# Fitting an antibody Fv to a bacterial radical SAM protein

A surface that mixes hydrophobic side chains, a lysine and exposed backbone poses a three-part chemical problem. A binder must cover the nonpolar atoms, accommodate the positive charge, and replace the hydrogen bonds that backbone groups lose when water leaves. Our target, a bacterial radical SAM protein or possibly one domain of it, presents such a surface.

Target sequence: MSLTYYVSKIQQSTGEHEVHDETCSVLPRPENRIELGKFSGCWPAVSAARKIYLTADGCKICSAGCHTR

Starting antibody Fv: VH: EVQLVQSGAEVKKPGSSVKVSCKASGGTSSIYIISWVRQAPGQGLEWMGAILPFIGLTNYAQKFQGRVTITADESTSTAYMELSSLRSEDTAVYYCARDPDDDSPRYYWGQGTLVTVSS VL: NFMLTQPHSVSESPGKTVTISCTRSSGSISKSYVQWYQQRPGSAPTTVIYEDNKRPSGVPDRFSGSIDSSSNSASLTISGLKTEDEADYYCQSRDGTEIRMVFGGGTKLTVL

Predicted starting complex, target first:
């Protein structure tokens, strides 16, 4: 039901910091991500990530419903 | 709705440390930022650092890096700011401030804590 | 990182309108929300504008905020000035992270 989510410390060339769930095939290495905790979906995870990075956005692969770019 | 209540005024000697508390009441979100901001007499507002309590993430202004430690206790809804190696120029009013969340859409400020550093 | 620049002081007569500017030195003013705080002598700051142009409950509608991308600035406008509006006013935004607050230098409003 709920998954652990992370936000990437690595800024995309377009300015975003991607939010991933723990199952994502492109999950950053541990040193390049911040663990946000468990959420029942990507929107609360993206909301939490935006406290850290204003440009946080869902990963188009694992969080496509929250990908806005 | 959100209220922030800080610990009382303190008088300190140079070289000592001070730890100020900030207890939150109200609010429904666990995802927020507590910032610490100080104001020396007759001066403007100076950001010192902040914490995101739900993950323990801290960020400190470079000026205070190495002297400031910001912590939080989620079980008591209390944040703490400790400033070490105090100098006379650290005399100021110290404020905590909480950023907006979904149910509390504005910034809230504590009442302030006067810290006086004198020999 | 960036600075926010405010005039040191402004003054105006009761019943008139004043505008306090807040200019961002680098990067777009629209990159982060701007807040405005009122601080009376001896008191903690209180929020009069959040998210560029929104008022908290209890703040009179004669307080308004705006953003001007062309001058890279935010403005606080107070119409129908009252003597109780005499205070220091600070703008605030965030730098490259949402957890760092950047404050303007403050503006002393005198109502004569």
């Amino acid at each position: 039901m709920s998954l652990t989510y992370y936000v990437s410390k690595i800024q995309q060339s377009t300015g975003e910091h991607e939010v991933h769930d723990e199952t994502c095939s492109v999950l950053p290495r541990p040193e390049n991500r911040i663990e946000l905790g468990k959420f029942s979906g990507c929107w609360p995870a993206v909301s939490a990530a935006r406290k850290i990075y204003l440009t946080a956005d869902g990963c188009k692969i694992c969080s496509a419903g929250c990908h806005t770019r | 709705e959100v209220q922030l209540v800080q610990s009382g005024a303190e008088v300190k000697k140079p070289g000592s440390s001070v730890k100020v508390s900030c207890k939150a009441s109200g609010g429904t979100s666990s995802i927020y930022i507590i910032s610490w901001v100080r104001q020396a007499p007759g001066q403007g507002l100076e950001w010192m650092g902040a914490i995101l309590p739900f993950i323990g993430l801290t960020n400190y202004a470079q000026k205070f890096q190495g002297r400031v430690t910001i912590t939080a206790d989620e079980s008591t809804s209390t944040a703490y700011m400790e400033l070490s190696s105090l100098r006379s120029e650290d005399t100021a009013v110290y404020y905590c401030a909480r950023d907006p969340d979904d149910d509390s859409p504005r910034y809230y400020w504590g009442q302030g804590t006067l810290v006086t550093v004198s020999s | 990182n960036f600075m926010l620049t405010q005039p040191h002081s402004v003054s105006e007569s009761p019943g008139k309108t004043v505008t306090i500017s807040c200019t961002r030195s680098s990067g777009s003013i629209s990159k982060s929300y701007v807040q405005w705080y009122q601080q009376r002598p001896g008191s903690a700051p209180t929020t009069v504008i959040y998210e560029d142009n929104k008022r908290p409950s209890g703040v009179p509608d004669r307080f308004s905020g705006s953003i001007d991308s062309s001058s890279n600035s935010a403005s606080l406008t107070i119409s129908g000035l009252k003597t109780e509006d005499e205070a220091d006013y600070y703008c605030q935004s965030r730098d490259g992270t949402e957890i760092r607050m950047v404050f303007g230098g403050g503006t002393k409003l005198t109502v004569l």

Binder residues carry H: for the heavy chain or L: for the light chain, while target residues have no prefix. Numbering runs sequentially along each chain and follows no antibody scheme. All structures and outcomes here are computed, and none has been confirmed by experiment.

At the start, the heavy chain holds the interface. In CDR-H1, H:I31 rests against target F39, A48 and K51, and H:I33 against K51. In CDR-H2, H:L52 meets K51 and I52, H:F54 meets L36 and A48, H:I55 meets L36, and H:L57 meets I52. CDR-H3 engages the helical K51 through a salt bridge from H:D99 and a backbone hydrogen bond from H:P100. Each mutant is built on, and compared with, the best design so far, called the incumbent.

## L:G96→L

L:G96→L is predicted to make the binder far less sticky toward the target, and the incumbent stays. This CDR-L3 glycine has no lasting target contact, and the mutant cannot be placed reliably. Leucine allows fewer backbone shapes than glycine and may not suit the loop in its present sequence.

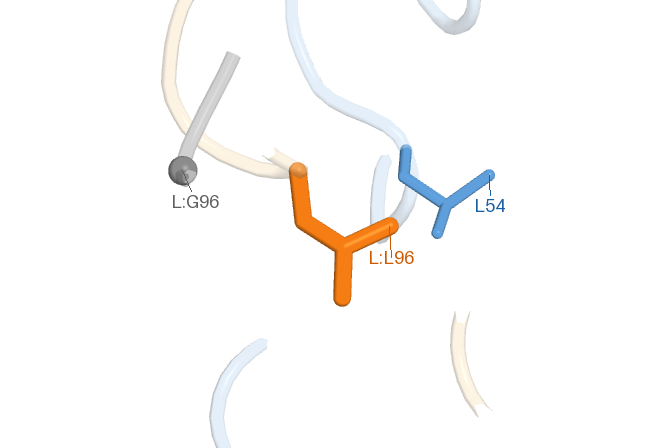
L:G96→L laid onto the earlier pose near target L54, with the old residue in gray, the new in orange and the target in blue. In every panel, a dashed line is a polar contact in that particular model; the discussion ignores those that don't recur across predictions.

## H:R106→L

H:R106→L is likely to be highly detrimental to predicted binding and is dropped. The CDR-H3 arginine does not consistently touch the target, yet with leucine no dependable complex emerges. The contacts do not explain this loss.

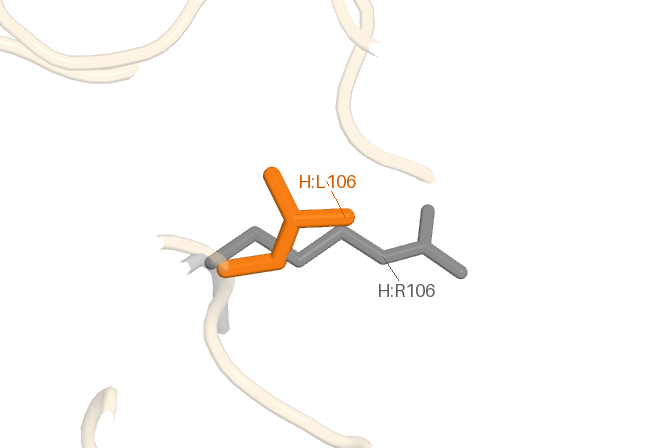
H:R106→L laid onto the earlier pose, with no target residue near enough to draw.

## H:I31→Y

It would seem that H:I31→Y leaves computed affinity much lower, so isoleucine stays. H:I31 fits against target F39, A48 and K51, where a strand meets the helix, whereas the tyrosine mutant has no well-defined binding mode. A long, rigid phenol may be too large for a space that suits a compact, branched side chain.

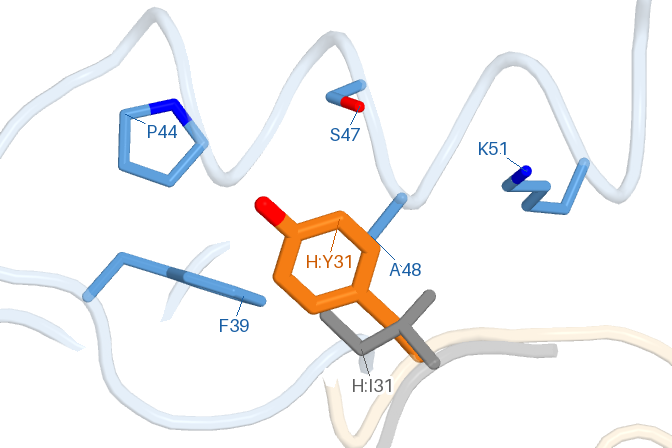
H:I31→Y with target F39, P44, S47, A48 and K51.

## H:D101→K

H:D101→K renders the modelled binder much less sticky and is set aside. The CDR-H3 aspartate only grazes target K51, and the mutant's placement is uncertain. Putting a positive charge beside a lysine plausibly turns attraction into repulsion, though the loop may also need aspartate for its shape.

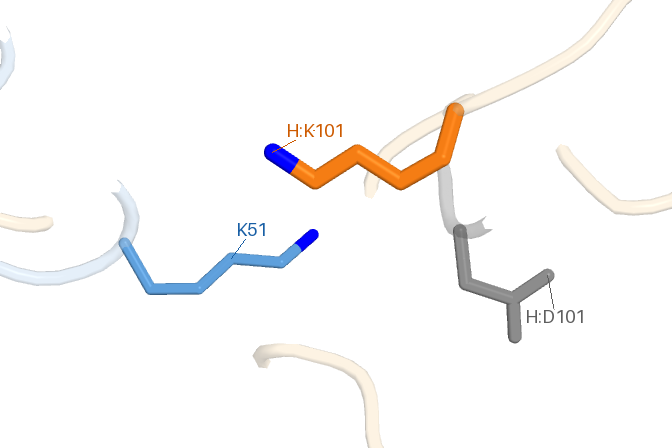
H:D101→K laid onto the earlier pose beside target K51.

## L:D95→E

L:D95→E is expected to benefit binding, and this mutant becomes the incumbent. The CDR-L3 aspartate has no stable target contact, while glutamate just reaches L54 in a target loop. The charge is unchanged and the side chain is one methylene longer. So faint a contact hardly accounts for the gain, and a change in how CDR-L3 sits may contribute.

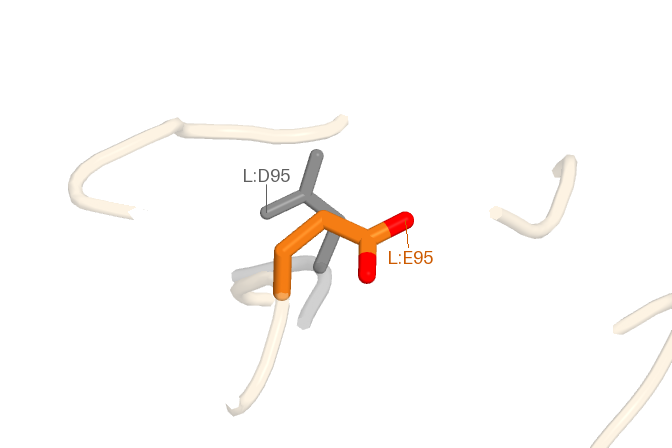
L:D95→E, with no target residue close enough to be shown.

## H:D101→W

H:D101→W appears to leave predicted affinity far lower, and the incumbent stands. Aspartate lightly touches target K51, but with tryptophan the complex cannot be modelled with confidence. Tryptophan is neutral, so repulsion cannot explain both this result and the lysine one. Both substitutions remove a small acidic residue and add bulk, and either change could matter.

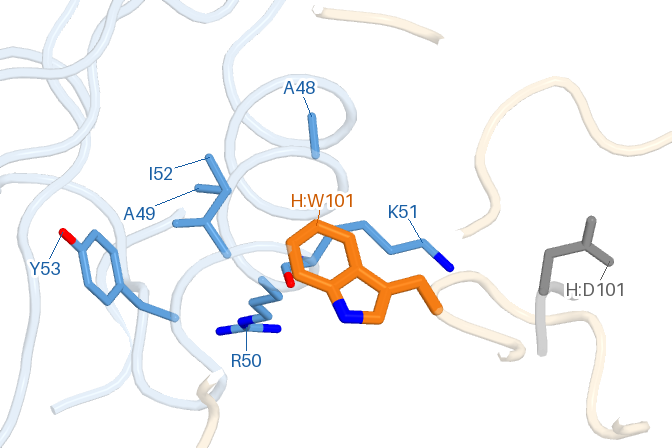
H:D101→W laid onto the earlier pose, with target A48, A49, R50, K51, I52 and Y53.

## H:Y32→N and H:P100→I

Together, H:Y32→N and H:P100→I are computed to make the binder far less sticky, and neither is kept. In the incumbent, H:Y32 brushes target K51 and the H:P100 backbone hydrogen-bonds to it. The mutant finds no convincing orientation. Losing either the aromatic ring or proline's rigidity could unsettle the loops around the lysine, but the two effects cannot be separated.

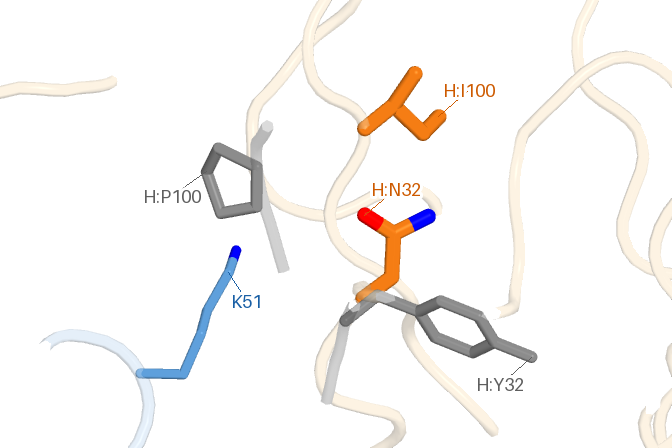
H:Y32→N and H:P100→I laid onto the earlier pose near target K51.

## L:G96→L beside L:E95

Relative to the incumbent, L:G96→L is predicted to be beneficial for binding, and it is carried forward. With L:E95 present, the glycine already forms a backbone-to-backbone hydrogen bond with target L54. Leucine keeps that bond and lays its side chain against L54, while L:I99 gains contact with target I52.

The same substitution fares very poorly in the starting design, and the only difference is L:D95→E. Presumably the loop must first lie against the target before leucine has a nonpolar partner to cover. The value of a substitution can depend on its neighbours.

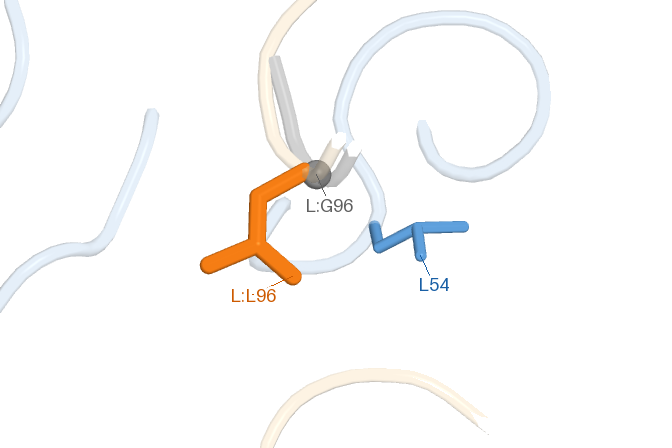
L:G96→L beside target L54.

## L:R94→L and L:E98→V

It would seem that L:R94→L with L:E98→V leaves modelled affinity much lower, so both are discarded. In CDR-L3, L:R94 hydrogen-bonds to the backbone of target K51 and I52 and leans on L54. Leucine retains only the L54 contact. L:V98 skims I52 just as glutamate does, and L:I99 loses its hold on I52.

Arginine is well suited to donating hydrogen bonds to carbonyls at a helix end, which a leucine side chain cannot do. That is a plausible cause, although this pair does not isolate it.

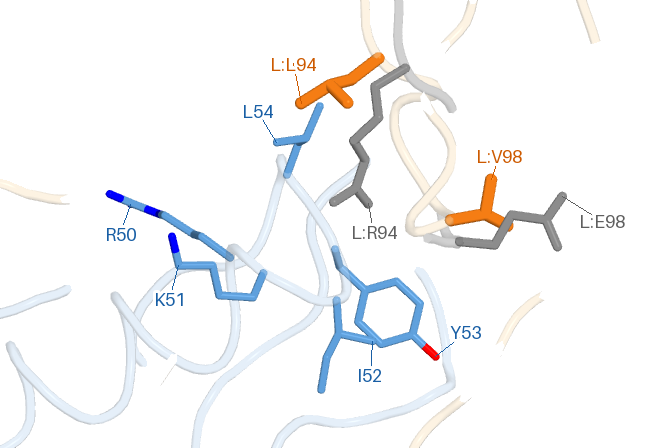
L:R94→L and L:E98→V with target R50, K51, I52, Y53 and L54.

## H:P100→K

H:P100→K renders the binder less sticky in the prediction, and proline stays. Lysine preserves the backbone hydrogen bond to target K51. H:D102 gains a backbone hydrogen bond to K51 and H:D103 a hydrogen bond to S47, but H:D99 no longer packs against K51. Proline may hold CDR-H3 in a shape worth more than these added bonds.

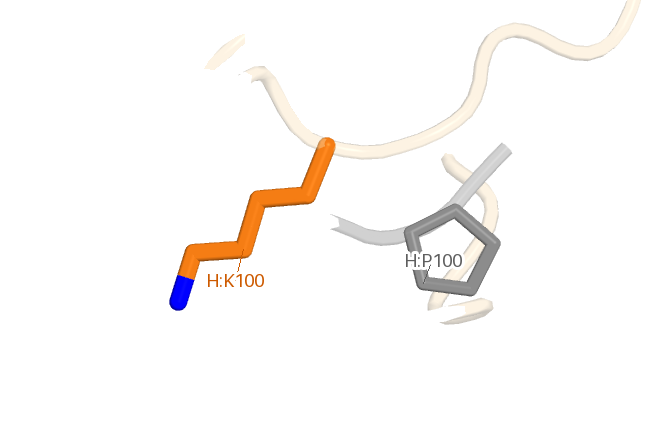
H:P100→K, with no target residue within drawing range.

## H:I55→Q and L:T97→L

H:I55→Q with L:T97→L is expected to be strongly detrimental to binding, and the incumbent remains. H:I55 lies against target L36 and L:T97 against Y53, whereas the mutant yields no trustworthy arrangement. A polar amide may be a poor partner for L36, but either substitution could be responsible.

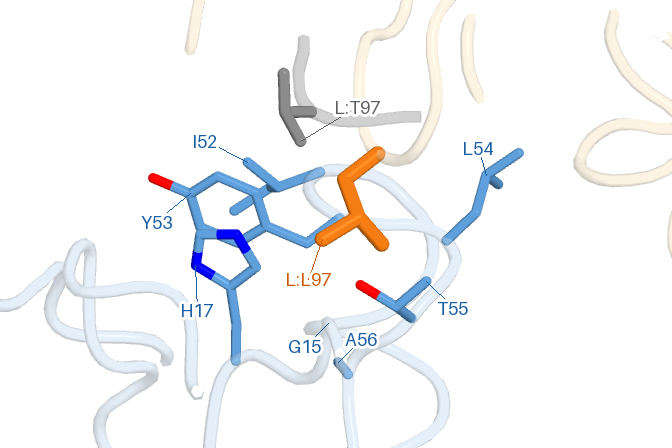
L:T97→L laid onto the earlier pose, with target residues including H17, I52, Y53, L54 and T55.

## L:Y33→P

L:Y33→P appears to leave computed affinity higher, giving a new incumbent. The CDR-L1 tyrosine makes no persistent target contact, and proline only brushes target L54. The contacts say little about the gain. Proline may stiffen the loop, or removing the bulky phenol may give CDR-L3 room.

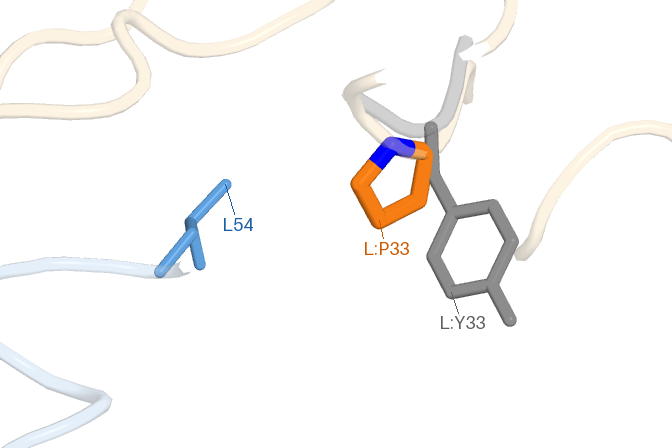
L:Y33→P near target L54.

## H:I55→P and H:L57→I

H:I55→P and H:L57→I together are predicted to make the binder much less sticky, and both are dropped. The original residues cover target L36 and I52, respectively, and the mutant has no reliable docking geometry. Proline restricts the backbone and removes its amide hydrogen, while isoleucine moves the branch point nearer the backbone. Either might distort CDR-H2, even though both are nonpolar.

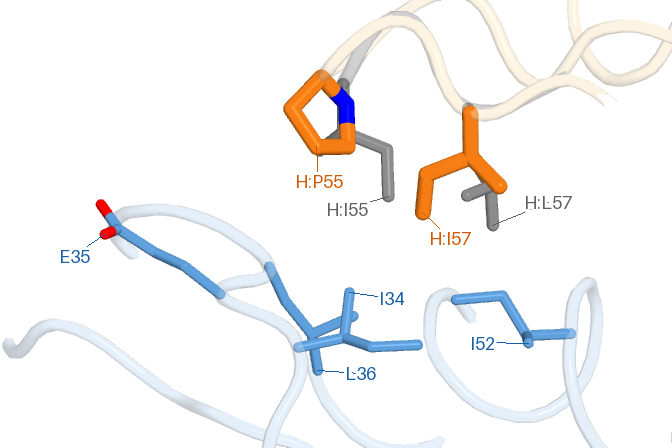
H:I55→P and H:L57→I laid onto the earlier pose, with target I34, E35, L36 and I52.

## H:G56→D and L:T97→N

H:G56→D with L:T97→N is likely beneficial for modelled binding, and both enter the incumbent. At H:56 in CDR-H2, neither glycine nor aspartate holds a target contact. At L:97, threonine's packing against target Y53 gives way to a hydrogen bond from asparagine to H17, on a target strand. An amide suits histidine because it can donate or accept a hydrogen bond. This may explain the gain, but an indirect contribution from H:D56 cannot be excluded.

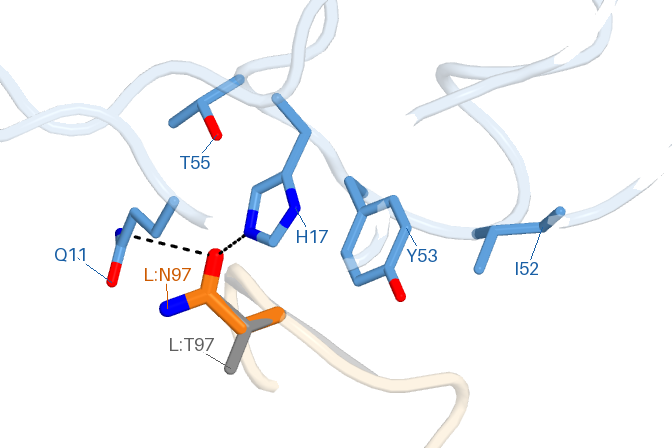
L:T97→N with target Q11, H17, I52, Y53 and T55.

## H:D101→E and L:R94→L

It would seem that H:D101→E with L:R94→L leaves predicted affinity far lower, so the incumbent holds. Glutamate keeps the charge but loses aspartate's glancing contact with target K51. Leucine gives up arginine's hydrogen bonds to the K51 and I52 backbone and scarcely reaches L54. Both mutants containing L:R94→L suffer heavily, which points to the arginine, though each carries another substitution.

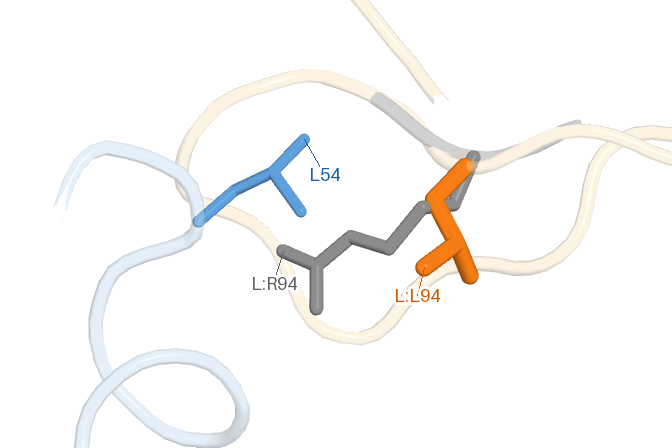
L:R94→L near target L54, with the old binder laid onto the new pose.

## H:F54→I and L:N97→F

H:F54→I with L:N97→F renders the modelled binder less sticky, and neither is retained. H:F54 contacts target L36, whereas isoleucine contacts F39. H:I31 meanwhile leaves F39 and picks up P44 and S47. At L:97, phenylalanine trades the hydrogen bond to H17 for packing across Q11, H17, Y53 and T55. Broader contact with this fairly polar patch may not repay the lost bond, or the heavy-chain rearrangement may carry the cost.

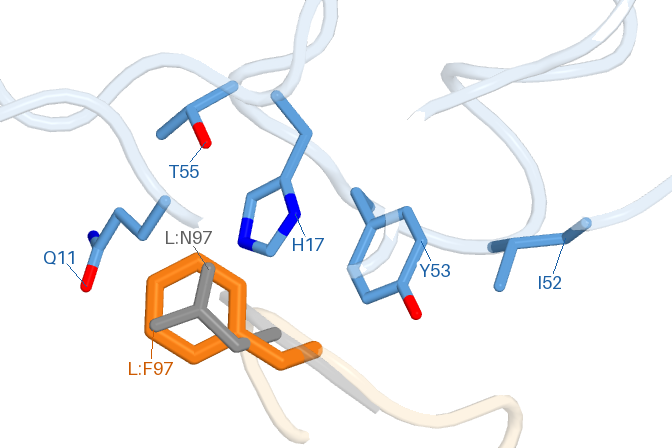
L:N97→F with target Q11, H17, I52, Y53 and T55.

## The resulting design

The best design carries H:G56→D, L:Y33→P, L:D95→E, L:G96→L and L:T97→N. Its predicted binding is far better than that of the starting Fv, and its interface is modelled with confidence.

Final sequence: VH: EVQLVQSGAEVKKPGSSVKVSCKASGGTSSIYIISWVRQAPGQGLEWMGAILPFIDLTNYAQKFQGRVTITADESTSTAYMELSSLRSEDTAVYYCARDPDDDSPRYYWGQGTLVTVSS VL: NFMLTQPHSVSESPGKTVTISCTRSSGSISKSPVQWYQQRPGSAPTTVIYEDNKRPSGVPDRFSGSIDSSSNSASLTISGLKTEDEADYYCQSRELNEIRMVFGGGTKLTVL

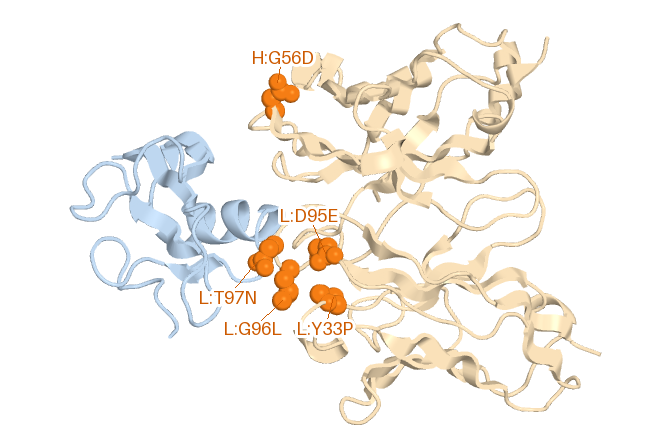
The whole final complex, with the target pale blue, the binder pale orange and side chains that differ from the start as orange spheres.

## What this target wants from a binder

The predictions favor a hydrophobic heavy-chain surface over target L36, F39, A48, I52 and the hydrocarbon stem of K51. Aliphatic H:I31, H:I33, H:L52, H:I55 and H:L57 supply it, along with aromatic H:F54. Around K51, they favor an acidic partner at H:D99, proline at H:P100 and a small acid at H:D101.

On the light chain, they favor a CDR-L3 that engages the helix end and the following loop. L:R94 donates hydrogen bonds to the target backbone, L:L96 and L:I99 cover L54 and I52, and the small amide of L:N97 pairs with H17. Leucine at L:96 helps with glutamate beside it at L:95, but not with aspartate. Proline is preferred to tyrosine at L:33.

The predictions argue against tyrosine at H:31, lysine at H:100, and lysine or tryptophan at H:101. Paired substitutions suggest, less firmly, leaving L:R94 and the hydrophobic residues of CDR-H2 alone. Even a residue with no lasting target contact, such as H:R106, may be costly to replace.